The binder covered a largely helical, hydrophobic surface, with adjoining loops and the C-terminal tail, on a carrier domain-containing protein from an unclassified Runella. All structures and binding effects described here were predicted by computation, not measured in a laboratory.

Target sequence: MVFDLVDLRQFMHRRYGIDPAKIHLGSELVADLGLDELDRIELFMYLEQRYEAIFPDESLIRYESILELIIYVVLKKMEEAIPKSPFFMAV

Starting antibody Fv: VH: QVQLKQSGPGLVQPGGSLSITCTVSGFSLTSYDVHWVRQSPGKGLEWLGVIYTDGSTRYNTPFTSRLSINKDNSKSQVFFKMNSLQSNDTAIYYCARTPPFPLIEFDYWGQGTLVTVSA VL: DIQMTQSPVILSVSPGERVSFSCRASQSVFYNLHWYQQRTNGSPRLLIKYAILRFSGIPSRFSGSGSGTDFTLSINSVESEDIADYYCQQTLSLPFTFGAGTKLELK

Computed backbone of the complex, before any changes:
């Protein structure tokens, strides 16, 4: 399963008017991209639907950058594919 | 303000046991995992084990027979116990926290506990 | 176990110089690589998480780059308070492992 950063950039451009060139791995959702709380909720819902993932409510304050969202999705999907992963699944 | 405070230094005779208490504040043990790491001249920084939010544990393979990690969530305390210490177990022992999987980084560390195993 | 190899063992620089620290993993760790600073008699202090993200409160002169197996920590203008040992750590798979460290000292 591969995370599609191009698709994410296009979604954020369509939905928030953000220049895709400003969206890179280190971009902070609030400080760099200007997303308010409702924008971030909508972004998480998009990612949940796109990747069949679940973002806990604390995600609003925990995941501050594009890269952290990518890591969350990628590692959660890796855990589903490899149940004996060395990672401990949080309940 | 997140803090992990460890019990004080220890002198252990060969074959003896080590107990360290890590008392945490500014976060809940139901929300963060606690790891143990030691630092010695021979092996540098070495991960020893973890106690997860649900109380389950994982230990680094060389230590599985002699390491026990427990916690009391209501007292905000994590207990580290290691048996059968030898001279090469002389090290500074740290507790450190991580968020639970999948985003794991050791963001806050205890002050360290110097443990000396006399020959 | 994933081995983390740091180089060089010692970096000697003058204040204001740019310095880079190298960390290599024996197999890919994705972005799950972190950098720590340890001053004399101190605990490790998280500087860079996930290879490239500065931790809260870390000065902007610190930056990280890389992914997979080759990683770099950089200080773009070294200050005297940066004198310390620097360690990389992977957190992709248990057991979590650290490099042996690079000592930064002033000329």
């Amino acid at each position: 399963m591969v995370f599609d950063l191009v698709d994410l950039r296009q979604f954020m451009h369509r939905r928030y008017g953000i220049d895709p060139a400003k969206i890179h791995l280190g971009s902070e959702l609030v400080a760099d991209l200007g997303l308010d709380e409702l924008d971030r909720i909508e972004l998480f819902m998009y990612l949940e639907q796109r990747y069949e993932a679940i973002f806990p409510d604390e995600s609003l304050i925990r995941y501050e950058s594009i890269l952290e969202l990518i890591i969350y999705v990628v590692l959660k999907k890796m855990e589903e594919a490899i149940p004996k992963s060395p990672f401990f699944m949080a309940v | 303000q997140v803090q992990l405070k460890q019990s004080g230094p220890g002198l252990v005779q060969p074959g003896g046991s080590l107990s360290i208490t890590c008392t945490v504040s500014g976060f809940s043990l139901t929300s963060y995992d606690v790891h143990w790491v030691r630092q010695s001249p021979g092996k540098g920084l070495e991960w020893l084990g973890v106690i997860y939010t649900d109380g389950s544990t994982r230990y680094n393979t060389p230590f599985t027979s002699r390491l026990s990690i427990n916690k009391d969530n209501s007292k905000s305390q994590v207990f580290f116990k290691m048996n059968s210490l030898q001279s090469n177990d002389t090290a500074i022992y740290y507790c450190a926290r991580t968020p639970p999987f999948p985003l794991i980084e050791f963001d806050y560390w205890g002050q360290g506990t110097l443990v000396t195993v006399s020959a | 176990d994933i081995q983390m190899t740091q180089s060089p063992v010692i970096l000697s620089v003058s204040p204001g110089e740019r310095v880079s620290f190298s960390c290599r993993a024996s197999q890919s760790v994705f972005y799950n690589l972190h950098w720590y600073q340890q001053r004399t008699n101190g605990s490790p202090r998280l500087l860079i998480k996930y290879a490239i993200l500065r931790f809260s409160g870390i000065p902007s002169r610190f930056s990280g780059s890389g992914s997979g197996t080759d990683f770099t920590l950089s200080i773009n203008s070294v200050e005297s308070e940066d004198i310390a040992d620097y360690y990389c750590q992977q957190t992709l798979s248990l057991p979590f492992t650290f490099g042996a460290g690079t000592k930064l000292e002033l000329k």

Binder residues are marked HC (heavy chain) or LC (light chain) and numbered sequentially along each chain; unmarked residues belong to the target. Each step was made on the running best, initially the starting design, and compared with it.

## Step 1: LC L53W

LC L53, in CDR-L2, lay against S65, L67 and E68. With tryptophan there, the design ranked far lower. No reliable binding pose emerged, perhaps because the large indole could not fit where leucine had.

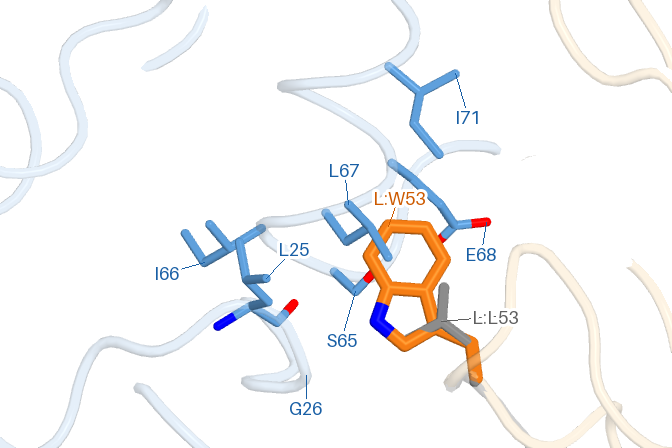
LC L53W overlaid on the earlier design's pose near S65, L67 and E68, with the old side chain gray, the new one orange and target residues blue. In every panel, a dashed line is a polar contact in that particular model; some don't hold up in repeat predictions, and the text doesn't count them.

## Step 2: HC D54S/LC N32R

HC D54 (CDR-H2) had no stable contact, while LC N32 (CDR-L1) grazed I71 and L75. The pair was computed to be strongly unfavorable, and the complex could not be placed with confidence. A long, charged arginine may have suited that hydrophobic patch poorly, although neither mutation was tested alone.

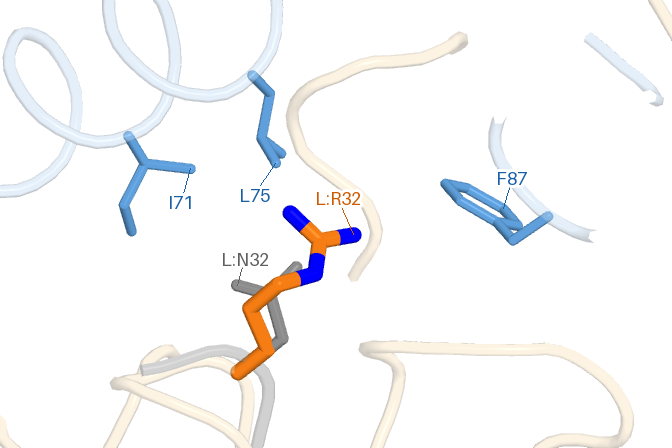
LC N32R with target I71, L75 and F87.

## Step 3: HC F101W

In CDR-H3, HC F101 packed against L75, E79, F87 and F88. Predicted affinity increased with tryptophan, and this variant became the running best. The larger ring kept those partners and added K76, probably covering the helix more fully. Elsewhere, HC P100 gained a backbone hydrogen bond to R62, and LC S93 left P86.

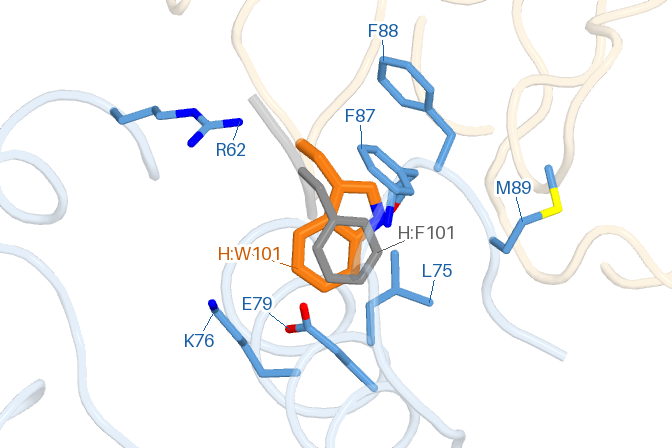
HC F101W with target L75, K76, E79, F87 and F88.

## Step 4: LC F96L

LC F96, in CDR-L3, made no persistent contact with the target. Leucine left the ranking essentially unchanged and was not kept. It made no lasting contact either, which probably explained the indifference.

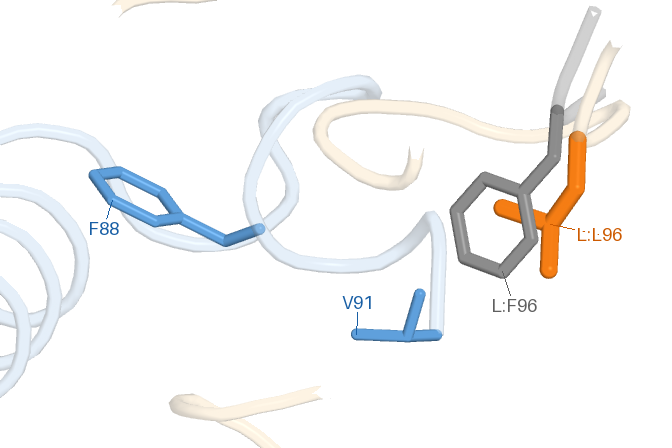
LC F96L with target F88 and V91.

## Step 5: HC P102L/LC L94F

HC P102 (CDR-H3) rested on Y72 and L75; LC L94 (CDR-L3) brushed F88 and M89. The double mutant was predicted to bind more weakly and was discarded. HC L102 added K76 and F87, and LC F94 only skimmed M89. HC P99, HC L103 and HC E105 gained contacts with R62, but HC P100 lost its hydrogen bond there, and HC W101 lost L75 and K76. Removing the rigid proline may have rearranged the loop.

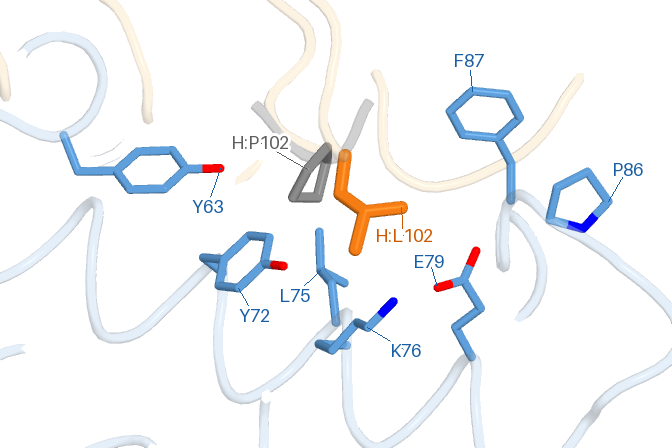
HC P102L with target Y72, L75, K76 and F87.

## Step 6: LC N32L

LC N32 sat at the edge of I71 and L75, hardly touching them. The leucine variant ranked higher and was carried forward. The new side chain packed on L75, suggesting that this nonpolar patch preferred a hydrocarbon neighbor to a polar amide.

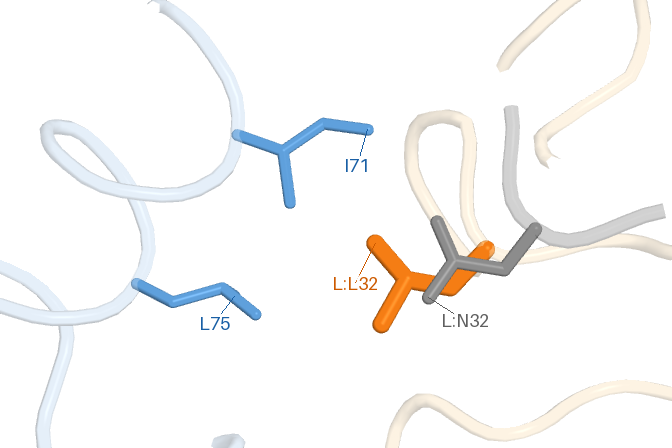
LC N32L with target I71 and L75.

## Step 7: LC I52T

LC I52, in CDR-L2, contacted L25 and L67. Threonine was computed to be unfavorable and was dropped. It retained only a glancing contact with L67, and the pose shifted. The smaller, more polar side chain probably covered the two leucines too poorly.

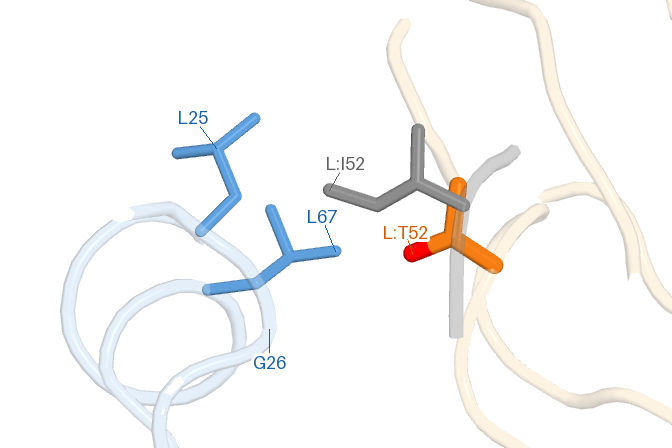
LC I52T with target L25, G26 and L67.

## Step 8: HC D54N/P102L

HC D54 lightly touched F87, and HC P102 lay on Y72 and L75. Predicted affinity decreased, so the running best stood. In a shifted pose, HC N54 had no stable contact, HC L102 added K76 and F88, and HC L103 reached Y72. However, HC W101 lost L75, K76 and F88. The resemblance to step 5 suggested that proline positioned the tryptophan, though HC P102L was never tested alone.

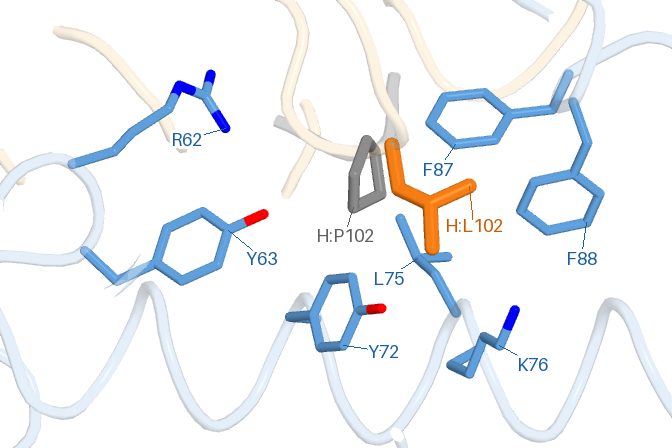
HC P102L with target Y72, L75, K76 and F88.

## Step 9: LC F30Y/Y31M

Within CDR-L1, LC F30 packed on I71 and V74, and LC Y31 on L25, L67 and I71. Together the mutations ranked lower and were set aside. LC Y30 held no steady contact, LC M31 kept only L25 and L67, and LC L32 lost L75. Reduced coverage of the hydrophobic helix face was the likely cause, but it could not be assigned to either mutation.

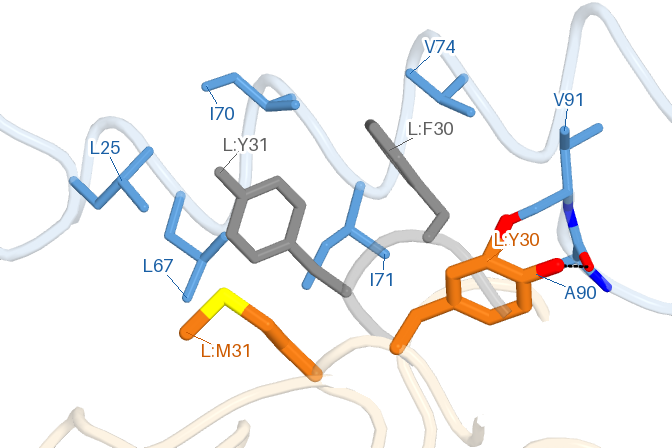
LC F30Y/Y31M with target L25, L67, I71 and V74.

## Step 10: LC K49E

The framework residue LC K49 formed a salt bridge with E68. With glutamate in its place, the design was predicted to bind much more weakly and was rejected. Two negative charges now sat close together, presumably turning attraction into repulsion.

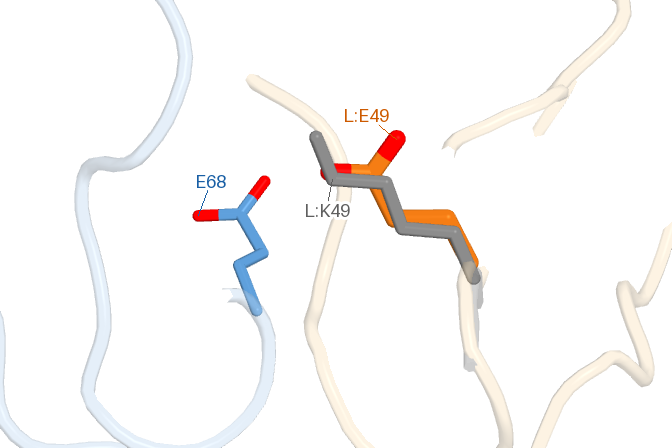
LC K49E with target E68.

## Step 11: HC Y52R/LC L94A

By this stage, neither HC Y52 (CDR-H2) nor LC L94 touched the target consistently. The combination was computed to be favorable and became the running best. Neither new residue made a stable contact; the pose shifted, and HC L103 lost a backbone hydrogen bond it had been making to R62. The contacts did not explain the gain, and neither mutation could be credited individually.

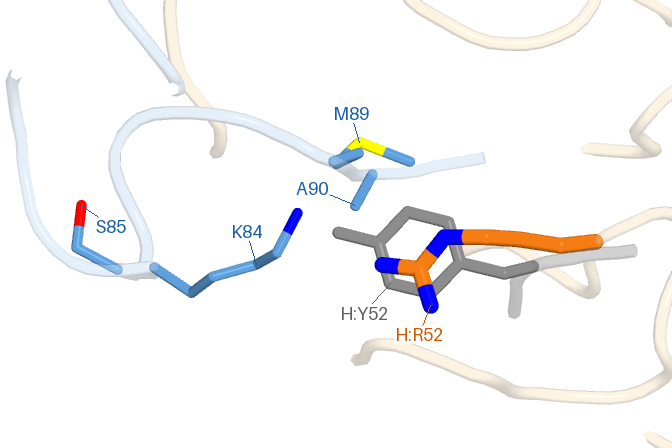
HC Y52R with target K84, S85, M89 and A90.

## Step 12: HC L103I/LC Y31I

HC L103 (CDR-H3) nestled against Y63, E68 and I71, while LC Y31 covered L25 and L67. Predicted affinity decreased sharply, leaving the running best in place. No dependable pose was found. Isoleucine branches close to the backbone and may have fitted either site badly, despite being hydrophobic.

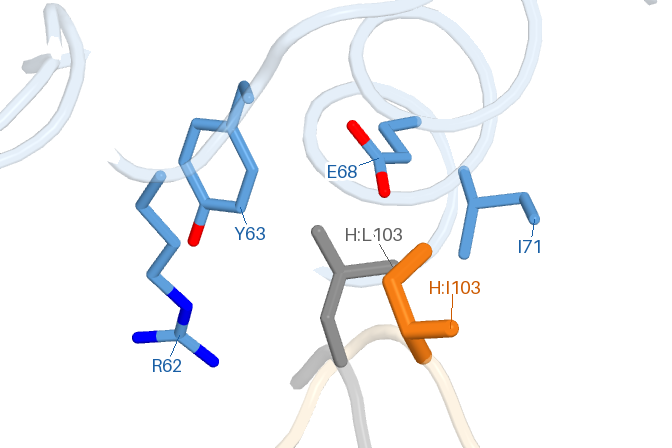
HC L103I with target R62, Y63, E68 and I71.

## Step 13: LC F96L

LC F96 still lacked a stable contact when leucine was tried on the newer running best. The variant ranked about level and was not retained. LC L96 packed on V91, HC R52 and HC R58 hydrogen-bonded to the backbones of V91 and A90, respectively, and HC P100 packed on R62. These additions, mostly at the target's tail, apparently counted for little.

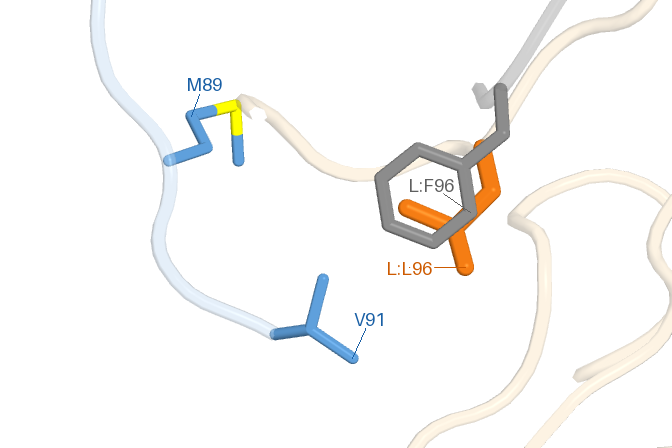
LC F96L with target M89 and V91.

## Step 14: LC L92F

LC L92, in CDR-L3, made only marginal contact with L75. Phenylalanine was computed to be neutral and was not adopted. Its ring did pack on L75, but HC W101, HC P102 and LC L32 may already have covered that residue adequately.

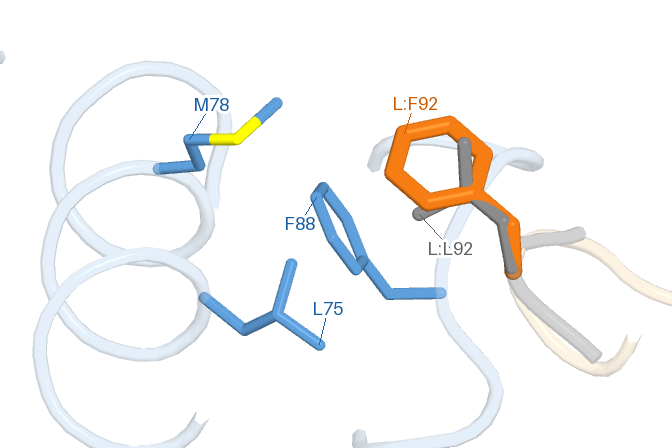
LC L92F with target L75, M78 and F88.

## Step 15: HC E105R/LC A51G

HC E105 (CDR-H3) lay near the similarly charged E68, and LC A51 (CDR-L2) had no regular partner. Predicted affinity stayed about the same, and the pair was not kept. HC R105 formed a salt bridge with E68, while LC G51 remained without a partner. HC R58 gained packing on A90, as did HC P100 and HC L103 on R62, but LC L53 lost S65. Gains and losses may have offset each other.

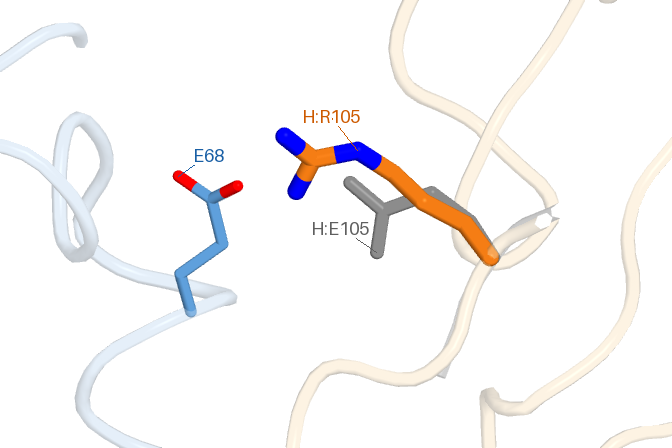
HC E105R with target E68.

## Step 16: LC S93A

LC S93, in CDR-L3, had no enduring contact at this point. The alanine variant was predicted to bind about as tightly, so the running best was unchanged. LC A93 packed on F87, and HC L103 regained its backbone hydrogen bond to R62; both seemed to be of little consequence.

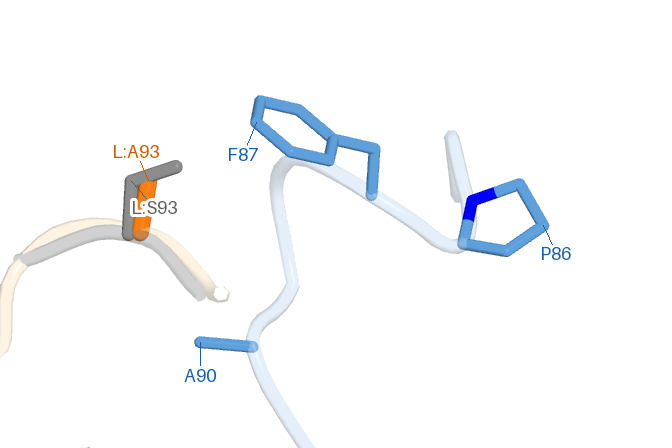
LC S93A with target P86, F87 and A90.

## Final design and target preferences

The best design overall came from step 11 and carried HC Y52R/F101W and LC N32L/L94A. It ranked far higher than the starting design, with a confidently predicted interface.

Final sequence: VH: QVQLKQSGPGLVQPGGSLSITCTVSGFSLTSYDVHWVRQSPGKGLEWLGVIRTDGSTRYNTPFTSRLSINKDNSKSQVFFKMNSLQSNDTAIYYCARTPPWPLIEFDYWGQGTLVTVSA VL: DIQMTQSPVILSVSPGERVSFSCRASQSVFYLLHWYQQRTNGSPRLLIKYAILRFSGIPSRFSGSGSGTDFTLSINSVESEDIADYYCQQTLSAPFTFGAGTKLELK

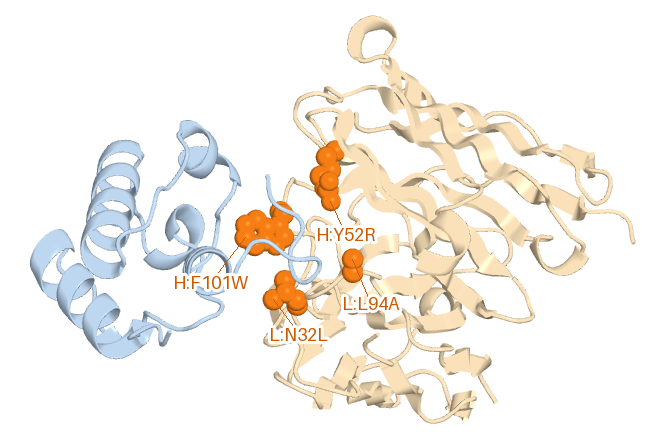
The whole final complex, with the target pale blue, the binder pale orange and side chains that differ from the start as orange spheres.

The predictions favored close hydrophobic coverage of the target's helical face. In CDR-H3, this meant tryptophan at HC 101 over L75, K76 and E79, proline beside it on Y72, L75 and K76, and leucine at HC 103 against Y63, E68 and I71. The best design also had leucine at LC 32 on L75, aromatics at LC 30 and LC 50 on I71, and LC Y31, LC I52 and LC L53 around L67. Its polar contacts included the backbone hydrogen bond from HC P100 to R62 and the salt bridge from LC K49 to E68, where a positive charge was strongly preferred to a negative one.

The predictions argued against tryptophan at LC 53, a small polar residue at LC 52 and an acid at LC 49. Less certainly, because the mutations came in pairs, they disfavored arginine at LC 32 and replacing HC P102, HC L103 or the CDR-L1 aromatics. Extra contacts with the C-terminal tail brought no evident predicted benefit.